The target is cytidine deaminase: MIIKLTELARSAHENSYSPYSRFRVGAALLAKSGRIYIGANFENSSFGAGSCAERVALGSALAAGEREFEAICVYADRTVTPCGICRQALSEFGDMAVICAGDDGGRREYMLSELLPAAFSDEALH

The starting design is a 77-residue minibinder: QSVEQRRLAMLTTLYLMDLYDLLEELRKHDRRRYRRFRGRVERMERTIKAAIRRGASAETLQRIYDRALALIAEQMA

Predicted complex (target, then binder):
């Protein structure tokens, strides 16, 4: 599954609309249904009007009725982790594996909960 | 059950699916290599499932994870 997610995320990142940063990102999100949803980042001259690849993939999955996820692969021009906004957005739907890969040949693997400071502990909620 | 144990268990389970996908490609295109790898993939599945079921340590899960990745690399070579 991880090889397939990585290939789909890589393919999606080639379709990024990133004329300002020139930094392309793609995502492939695996739902517990076994379906995969893709996204690529898009930028805007007004910075707040763009979206990250992860939220595009999440939006597509949610529109299809998905609510439970197993993994997301984020593929970029170089290996990066999801930004804080994307971590928070994904965390609404529980924990999942996060695979980060890039054209630099890098690969990093996490649970989403490892990328959020104390976000999933009962202490963090009280 | 540490976050590291949960990560390794989840990732190793997802890589097991890759091992079987690659094995199916060998079955279609290289029957000699298919027969060579089939038993190794089946043993890897049993090893992963047993380790998860008994709540194996992160160190044990890391060794199993490393072996799963090595087996993927051999199948793809």
């Amino acid at each position: 599954m991880i090889i397939k997610l990585t290939e789909l995320a890589r393919s999606a990142h080639e379709n990024s609309y990133s004329p300002y940063s020139r930094f392309r990102v793609g995502a492939a999100l695996l739902a517990k249904s076994g379906r995969i949803y893709i996204g690529a980042n898009f930028e805007n001259s007004s910075f707040g009007a763009g979206s990250c690849a992860e939220r595009v993939a999440l939006g597509s999955a949610l529109a299809a009725g998905e609510r439970e996820f197993e993994a997301i692969c984020v593929y970029a021009d170089r290996t990066v982790t999801p930004c804080g906004i994307c971590r928070q957005a994904l965390s609404e739907f529980g924990d999942m594996a996060v695979i980060c890969a890039g054209d630099d040949g890098g690969r990093r693997e996490y649970m989403l909960s490892e990328l959020l400071p104390a976000a999933f502990s009962d202490e963090a909620l009280h | 059950q540490s976050v590291e144990q949960r990560r390794l268990a989840m990732l190793t389970t997802l890589y097991l699916m890759d091992l079987y996908d690659l094995l199916e490609e060998l079955r279609k295109h290289d029957r000699r290599r298919y027969r060579r790898f089939r038993g190794r993939v089946e043993r890897m599945e049993r090893t992963i499932k047993a380790a998860i079921r008994r709540g194996a340590s992160a160190e044990t899960l890391q060794r199993i994870y490393d072996r799963a990745l090595a087996l993927i690399a051999e199948q793809m070579a």

All structures and binding effects described here are computed; none has been measured.

The binder lies against the target mainly through helix 1. Its V3, R6, R7, M10 and L11 meet the target's strand E109–M111 and nearby D95, S113 and E114. Further along, its L14, Y15, M17 and D18 cover the target's N-terminus, M1–I3. From helix 3, binder Y65 reaches target E109. Each design is compared with the baseline, the best design so far, and every swap is in the binder.

## Design 1

Which binds more tightly, L11M/Y15F or the baseline?

Prediction: The baseline, by far. Binder L11 rests against target E109, while Y15 hydrogen-bonds to target R107 and E109. The variant cannot be placed reliably. Losing the tyrosine hydroxyl may matter, but either swap could be responsible.

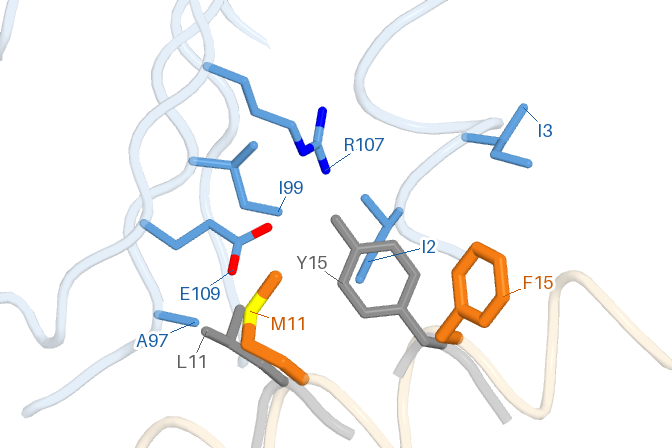
L11M/Y15F near target I2, R107 and E109, with old side chains gray, new ones orange and target residues blue. Each close-up shows one of several predicted models, with close polar atoms joined by dashes; some don't hold up in repeat predictions, and the text doesn't count them.

## Design 2

In which direction does L69Y push binding?

Prediction: Downward. On helix 3, leucine only grazes target R107, whereas tyrosine lies against it. Binder Y65 also gains a hydrogen bond to R107, and binder L11 meets target I99. These added contacts do not explain the decline.

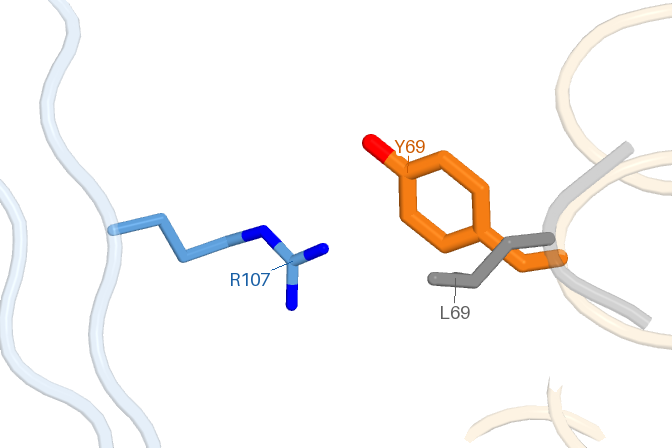
L69Y beside target R107.

## Design 3

What is the effect of R7Q/Y15L on binding?

Prediction: Negative, strongly so. No dependable complex emerges. Glutamine lacks the charge for binder R7's salt bridge to target E114, and leucine cannot make Y15's hydrogen bonds. Either loss could contribute.

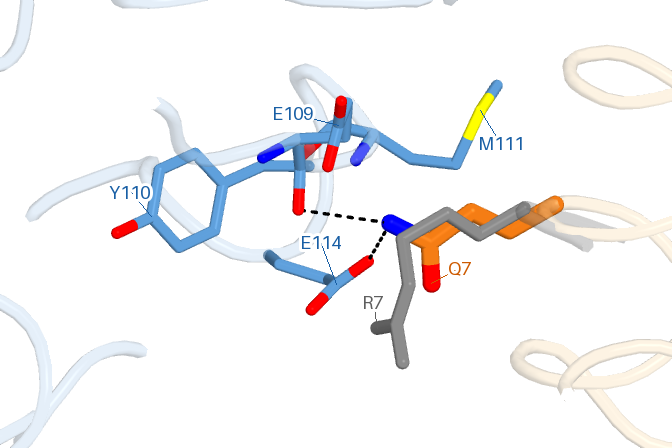
R7Q near target Y110, M111 and E114.

## Design 4

What is R7F likely to do to binding?

Prediction: Diminish it greatly. The binder's placement becomes uncertain. Arginine lies along target Y110 and M111 while pairing with E114. Phenylalanine offers bulk without charge, which suggests that covering this patch is not enough.

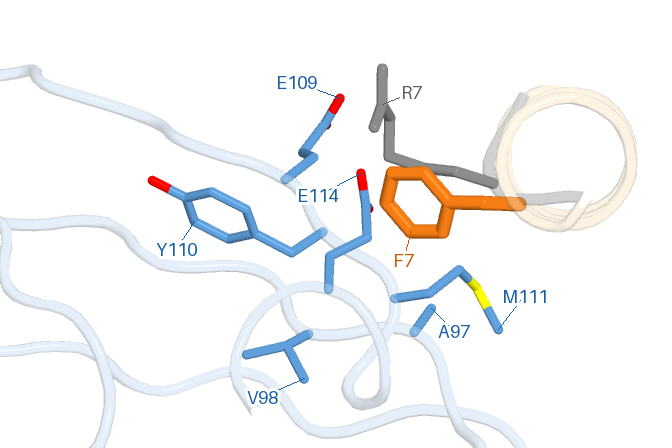
R7F, overlaid on the baseline pose, near target Y110, M111 and E114.

## Design 5

How does L14Q compare with the baseline in affinity?

Prediction: It falls far short. Binder L14 nestles against target M1 and I2, with a backbone hydrogen bond to M1. The variant finds no convincing fit, probably because a polar amide suits these hydrophobic neighbours poorly.

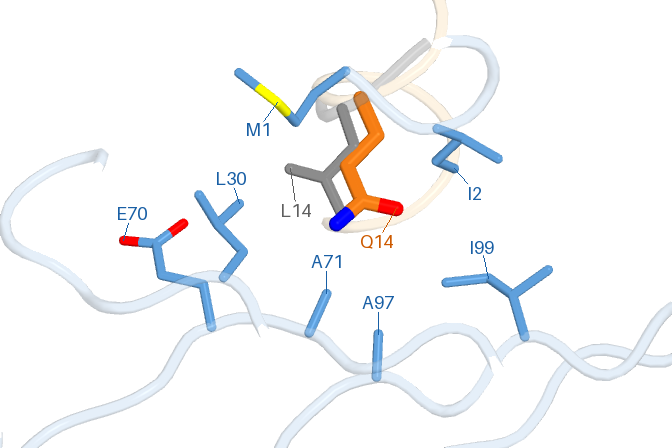
L14Q, overlaid on the baseline pose, near target M1, I2 and A71.

## Design 6

L11K/M76L: keep or toss?

Prediction: Toss; binding worsens sharply. Binder L11 contacts target E109, while M76, on helix 3, only brushes target I3. Lysine might pair with a glutamate, but it also brings charge near hydrophobic target I2 and I99. With no reliable pose and both swaps made together, the cause stays open.

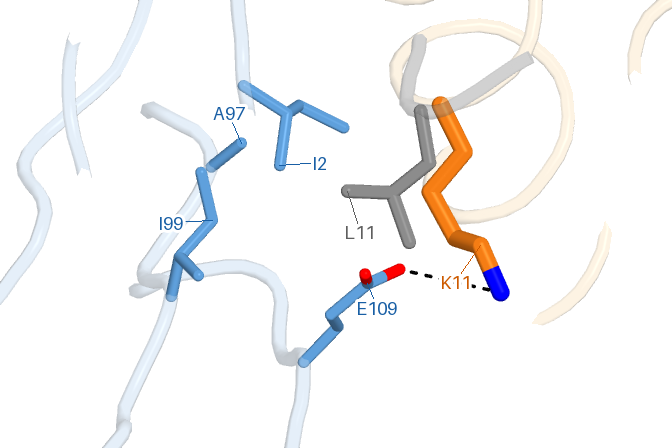
L11K near target I2, A97, I99 and E109.

## Design 7

Which holds the target more tightly, M10F/L69T or the baseline?

Prediction: The baseline, by a wide margin. Binder M10 leans on target M111, and L69 skims target R107. The variant has no trustworthy placement. A rigid ring may fit poorly, or threonine may destabilize helix 3.

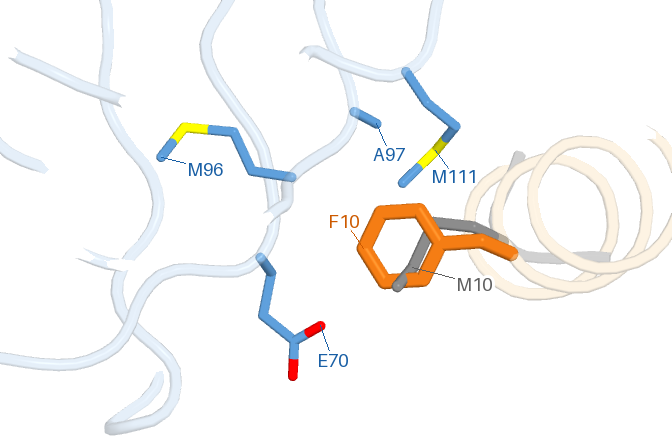
M10F near target E70, M96 and M111.

## Design 8

Which way does L11F move binding?

Prediction: Upward. Leucine rests on target E109, while phenylalanine also reaches I2, A97, I99 and Y110. The larger ring appears to fill a mostly hydrophobic hollow between the target's first helix and its strands. L11F joins the baseline.

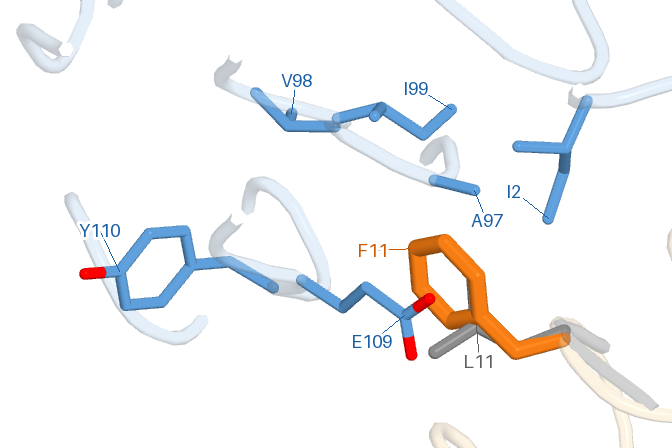
L11F among target I2, A97, I99, E109 and Y110.

## Design 9

What is the effect of M10R/Y15R on binding?

Prediction: Positive. Binder R10 retains methionine's contact with target M111 and adds a salt bridge to E70, plus a hydrogen bond to that residue's backbone. Binder R15 stays against target I2 and replaces tyrosine's hydrogen bond to E109 with a salt bridge.

Pairing with these glutamates seems to outweigh R15's closeness to positive target R107 and the loss of binder Y65's packing against E109. Neither swap can be credited alone, and both carry forward.

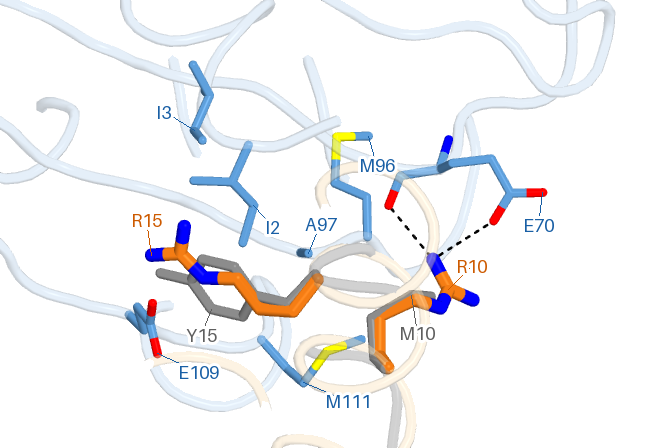
M10R/Y15R near target I2, E70, E109 and M111.

## Design 10

What is L14M/D21Y likely to do to binding?

Prediction: Diminish it. Binder M14 still touches target I2 and A71 but loses leucine's packing and backbone hydrogen bond with M1. Position 21 trades faint contact with target M1 and K4 for faint contact with I3, which binder L22 now rests against. The lost backbone bond is a plausible cause, though the swaps are not separated.

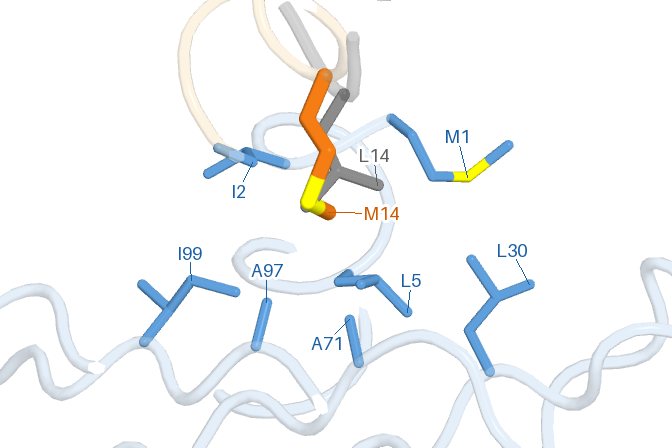
L14M near target M1, I2 and A71.

## Design 11

How does the affinity of F11L/Y65Q compare with the baseline's?

Prediction: It is much lower. Leucine retains only target E109 from the ring's broad footprint, and glutamine loses binder Y65's hydrogen bond to that same residue. Undoing L11F probably hurts, and Y65Q may add to the cost.

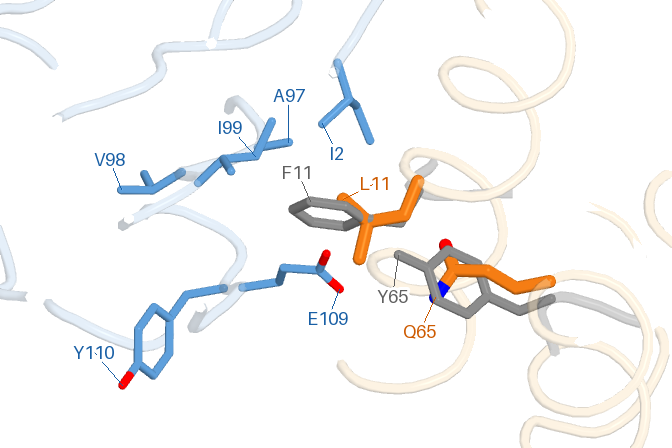
F11L/Y65Q near target I2, I99, E109 and Y110.

## Design 12

R32E: keep or toss?

Prediction: Either; binding is about the same. Position 32 lies on helix 2, where neither side chain makes lasting contact with the target, which probably explains why reversing the charge matters little. The baseline retains R32.

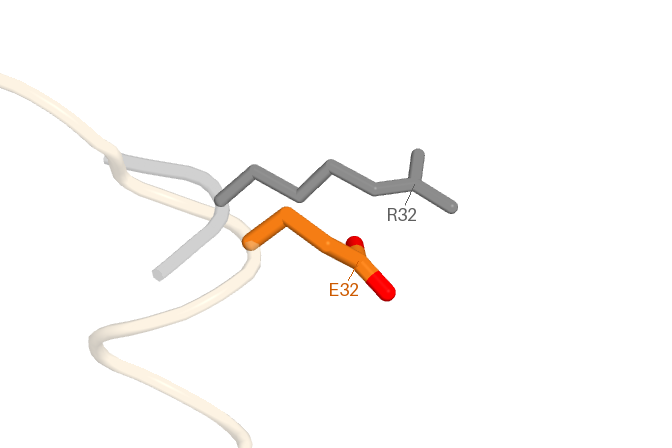
R32E, with no target residue close enough to draw.

## Design 13

Between R15Q/L22V and the baseline, which binds more tightly?

Prediction: The baseline, by a long way. Glutamine gives up the salt bridge to target E109 and scarcely reaches I2. Valine loses leucine's light touch on target I3, and binder F11 slips off target Y110. Position 15 loses more visibly, but L22V may contribute.

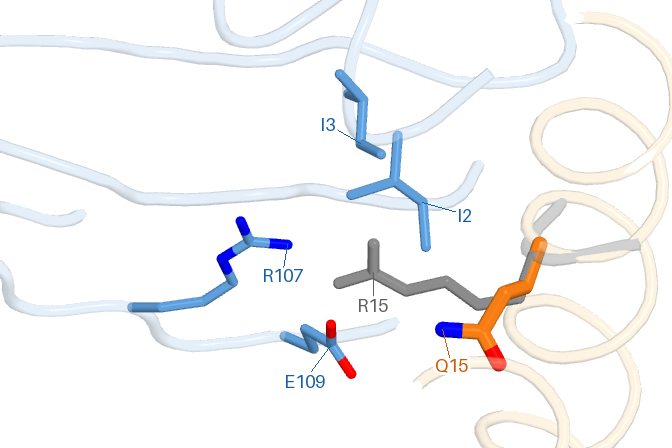
R15Q near target I2, R107 and E109.

## Design 14

In which direction does R7Q/F11Y push binding?

Prediction: Steeply downward. The binder has no well-defined position on the target. Glutamine removes the charge facing target E114, while tyrosine adds a hydroxyl in largely hydrophobic surroundings. Either could be costly.

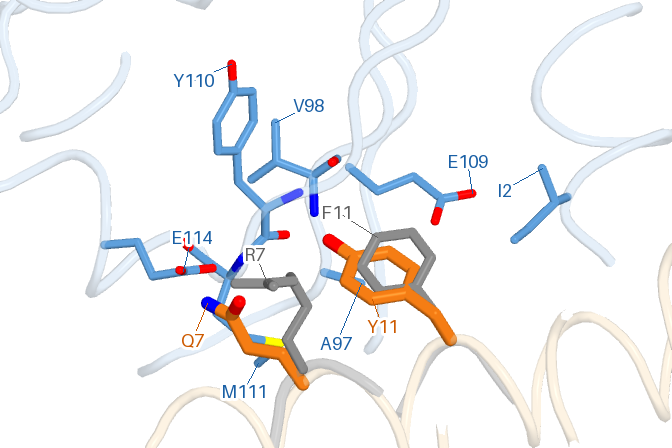
R7Q/F11Y, overlaid on the baseline pose, near target I2, A97, Y110 and E114.

## Design 15

What effect does M17G/R32E have on binding?

Prediction: Positive. Methionine lies against target M1, which glycine hardly touches. Binder L14 also loses its packing against M1, though their backbone hydrogen bond remains, and binder E32 stays clear of the target. Since R32E alone is neutral on this baseline, M17G probably drives the gain, alone or in combination. The contacts do not explain why. Both swaps carry forward.

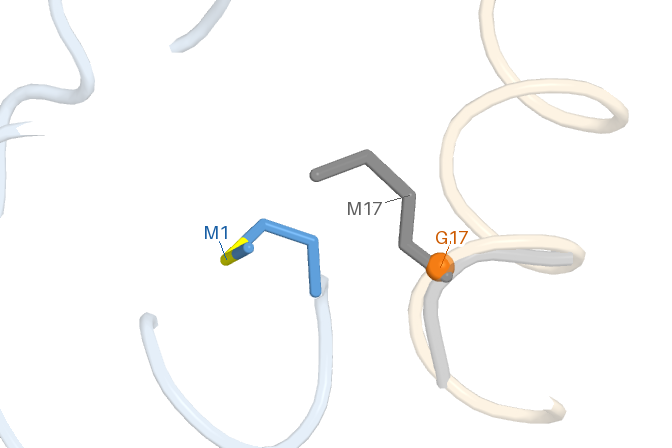
M17G beside target M1.

## Design 16

What is R7L/Y65K likely to do to binding?

Prediction: Weaken it severely. Leucine cannot form arginine's salt bridge to target E114, and lysine replaces the tyrosine that hydrogen-bonds to target E109. No reliable arrangement emerges. The outcome matches the other R7 replacements, although Y65K may share the blame.

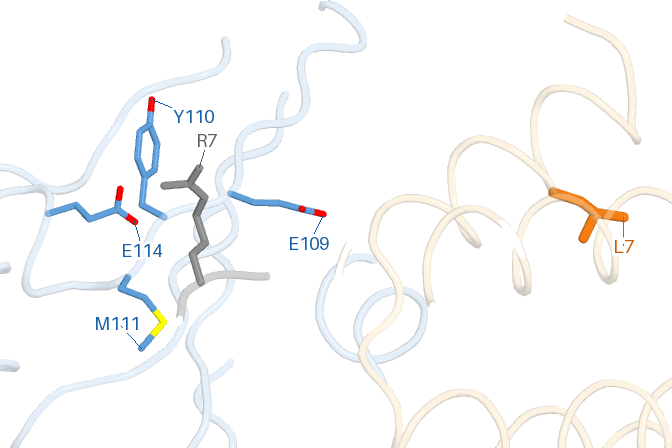
R7L, overlaid on the baseline pose, near target Y110, M111 and E114.

## What does this target want?

The best overall is design 15, carrying M10R/L11F/Y15R/M17G/R32E. It is predicted to bind far better than the start, with a confidently modelled interface.

Its sequence is: QSVEQRRLARFTTLRLGDLYDLLEELRKHDRERYRRFRGRVERMERTIKAAIRRGASAETLQRIYDRALALIAEQMA

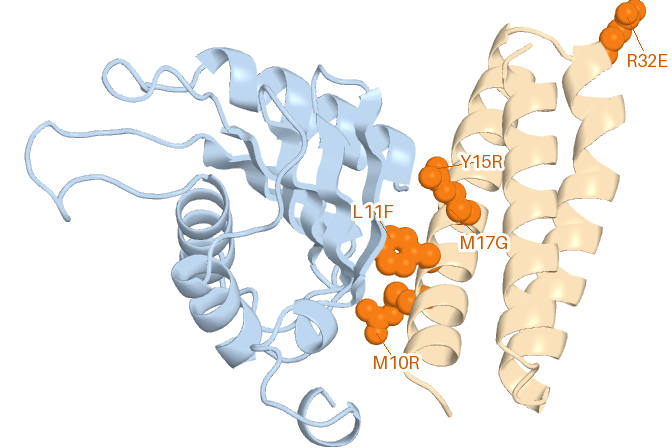
The final complex, with the target pale blue, the binder pale orange and side chains that differ from the start as orange spheres.

The predictions favor a helix with a hydrophobic centre flanked by positive charges. At the centre, binder F11 spreads across target I2, A97, I99, E109 and Y110, while L14 meets target I2 and A71. Around them, binder R7, R10 and R15 pair with target E114, E70 and E109, respectively.

Hydrogen bonds complete the modelled interface: binder L14's backbone to target M1, binder D18 to the backbone of target M1–I3, and binder Y65 to target E109. Binder V3 rests against target E114. Neither V3 nor D18 is varied, so their value is inferred from structure alone. Position 17 needs no large side chain, and position 32 tolerates either charge.

The predictions argue against replacing R7, putting polar glutamine at 14, shrinking F11 back to leucine or placing tyrosine at 69. Less directly, paired swaps warn against polar groups at 11 and against side chains at 15 that lose the polar link to target E109.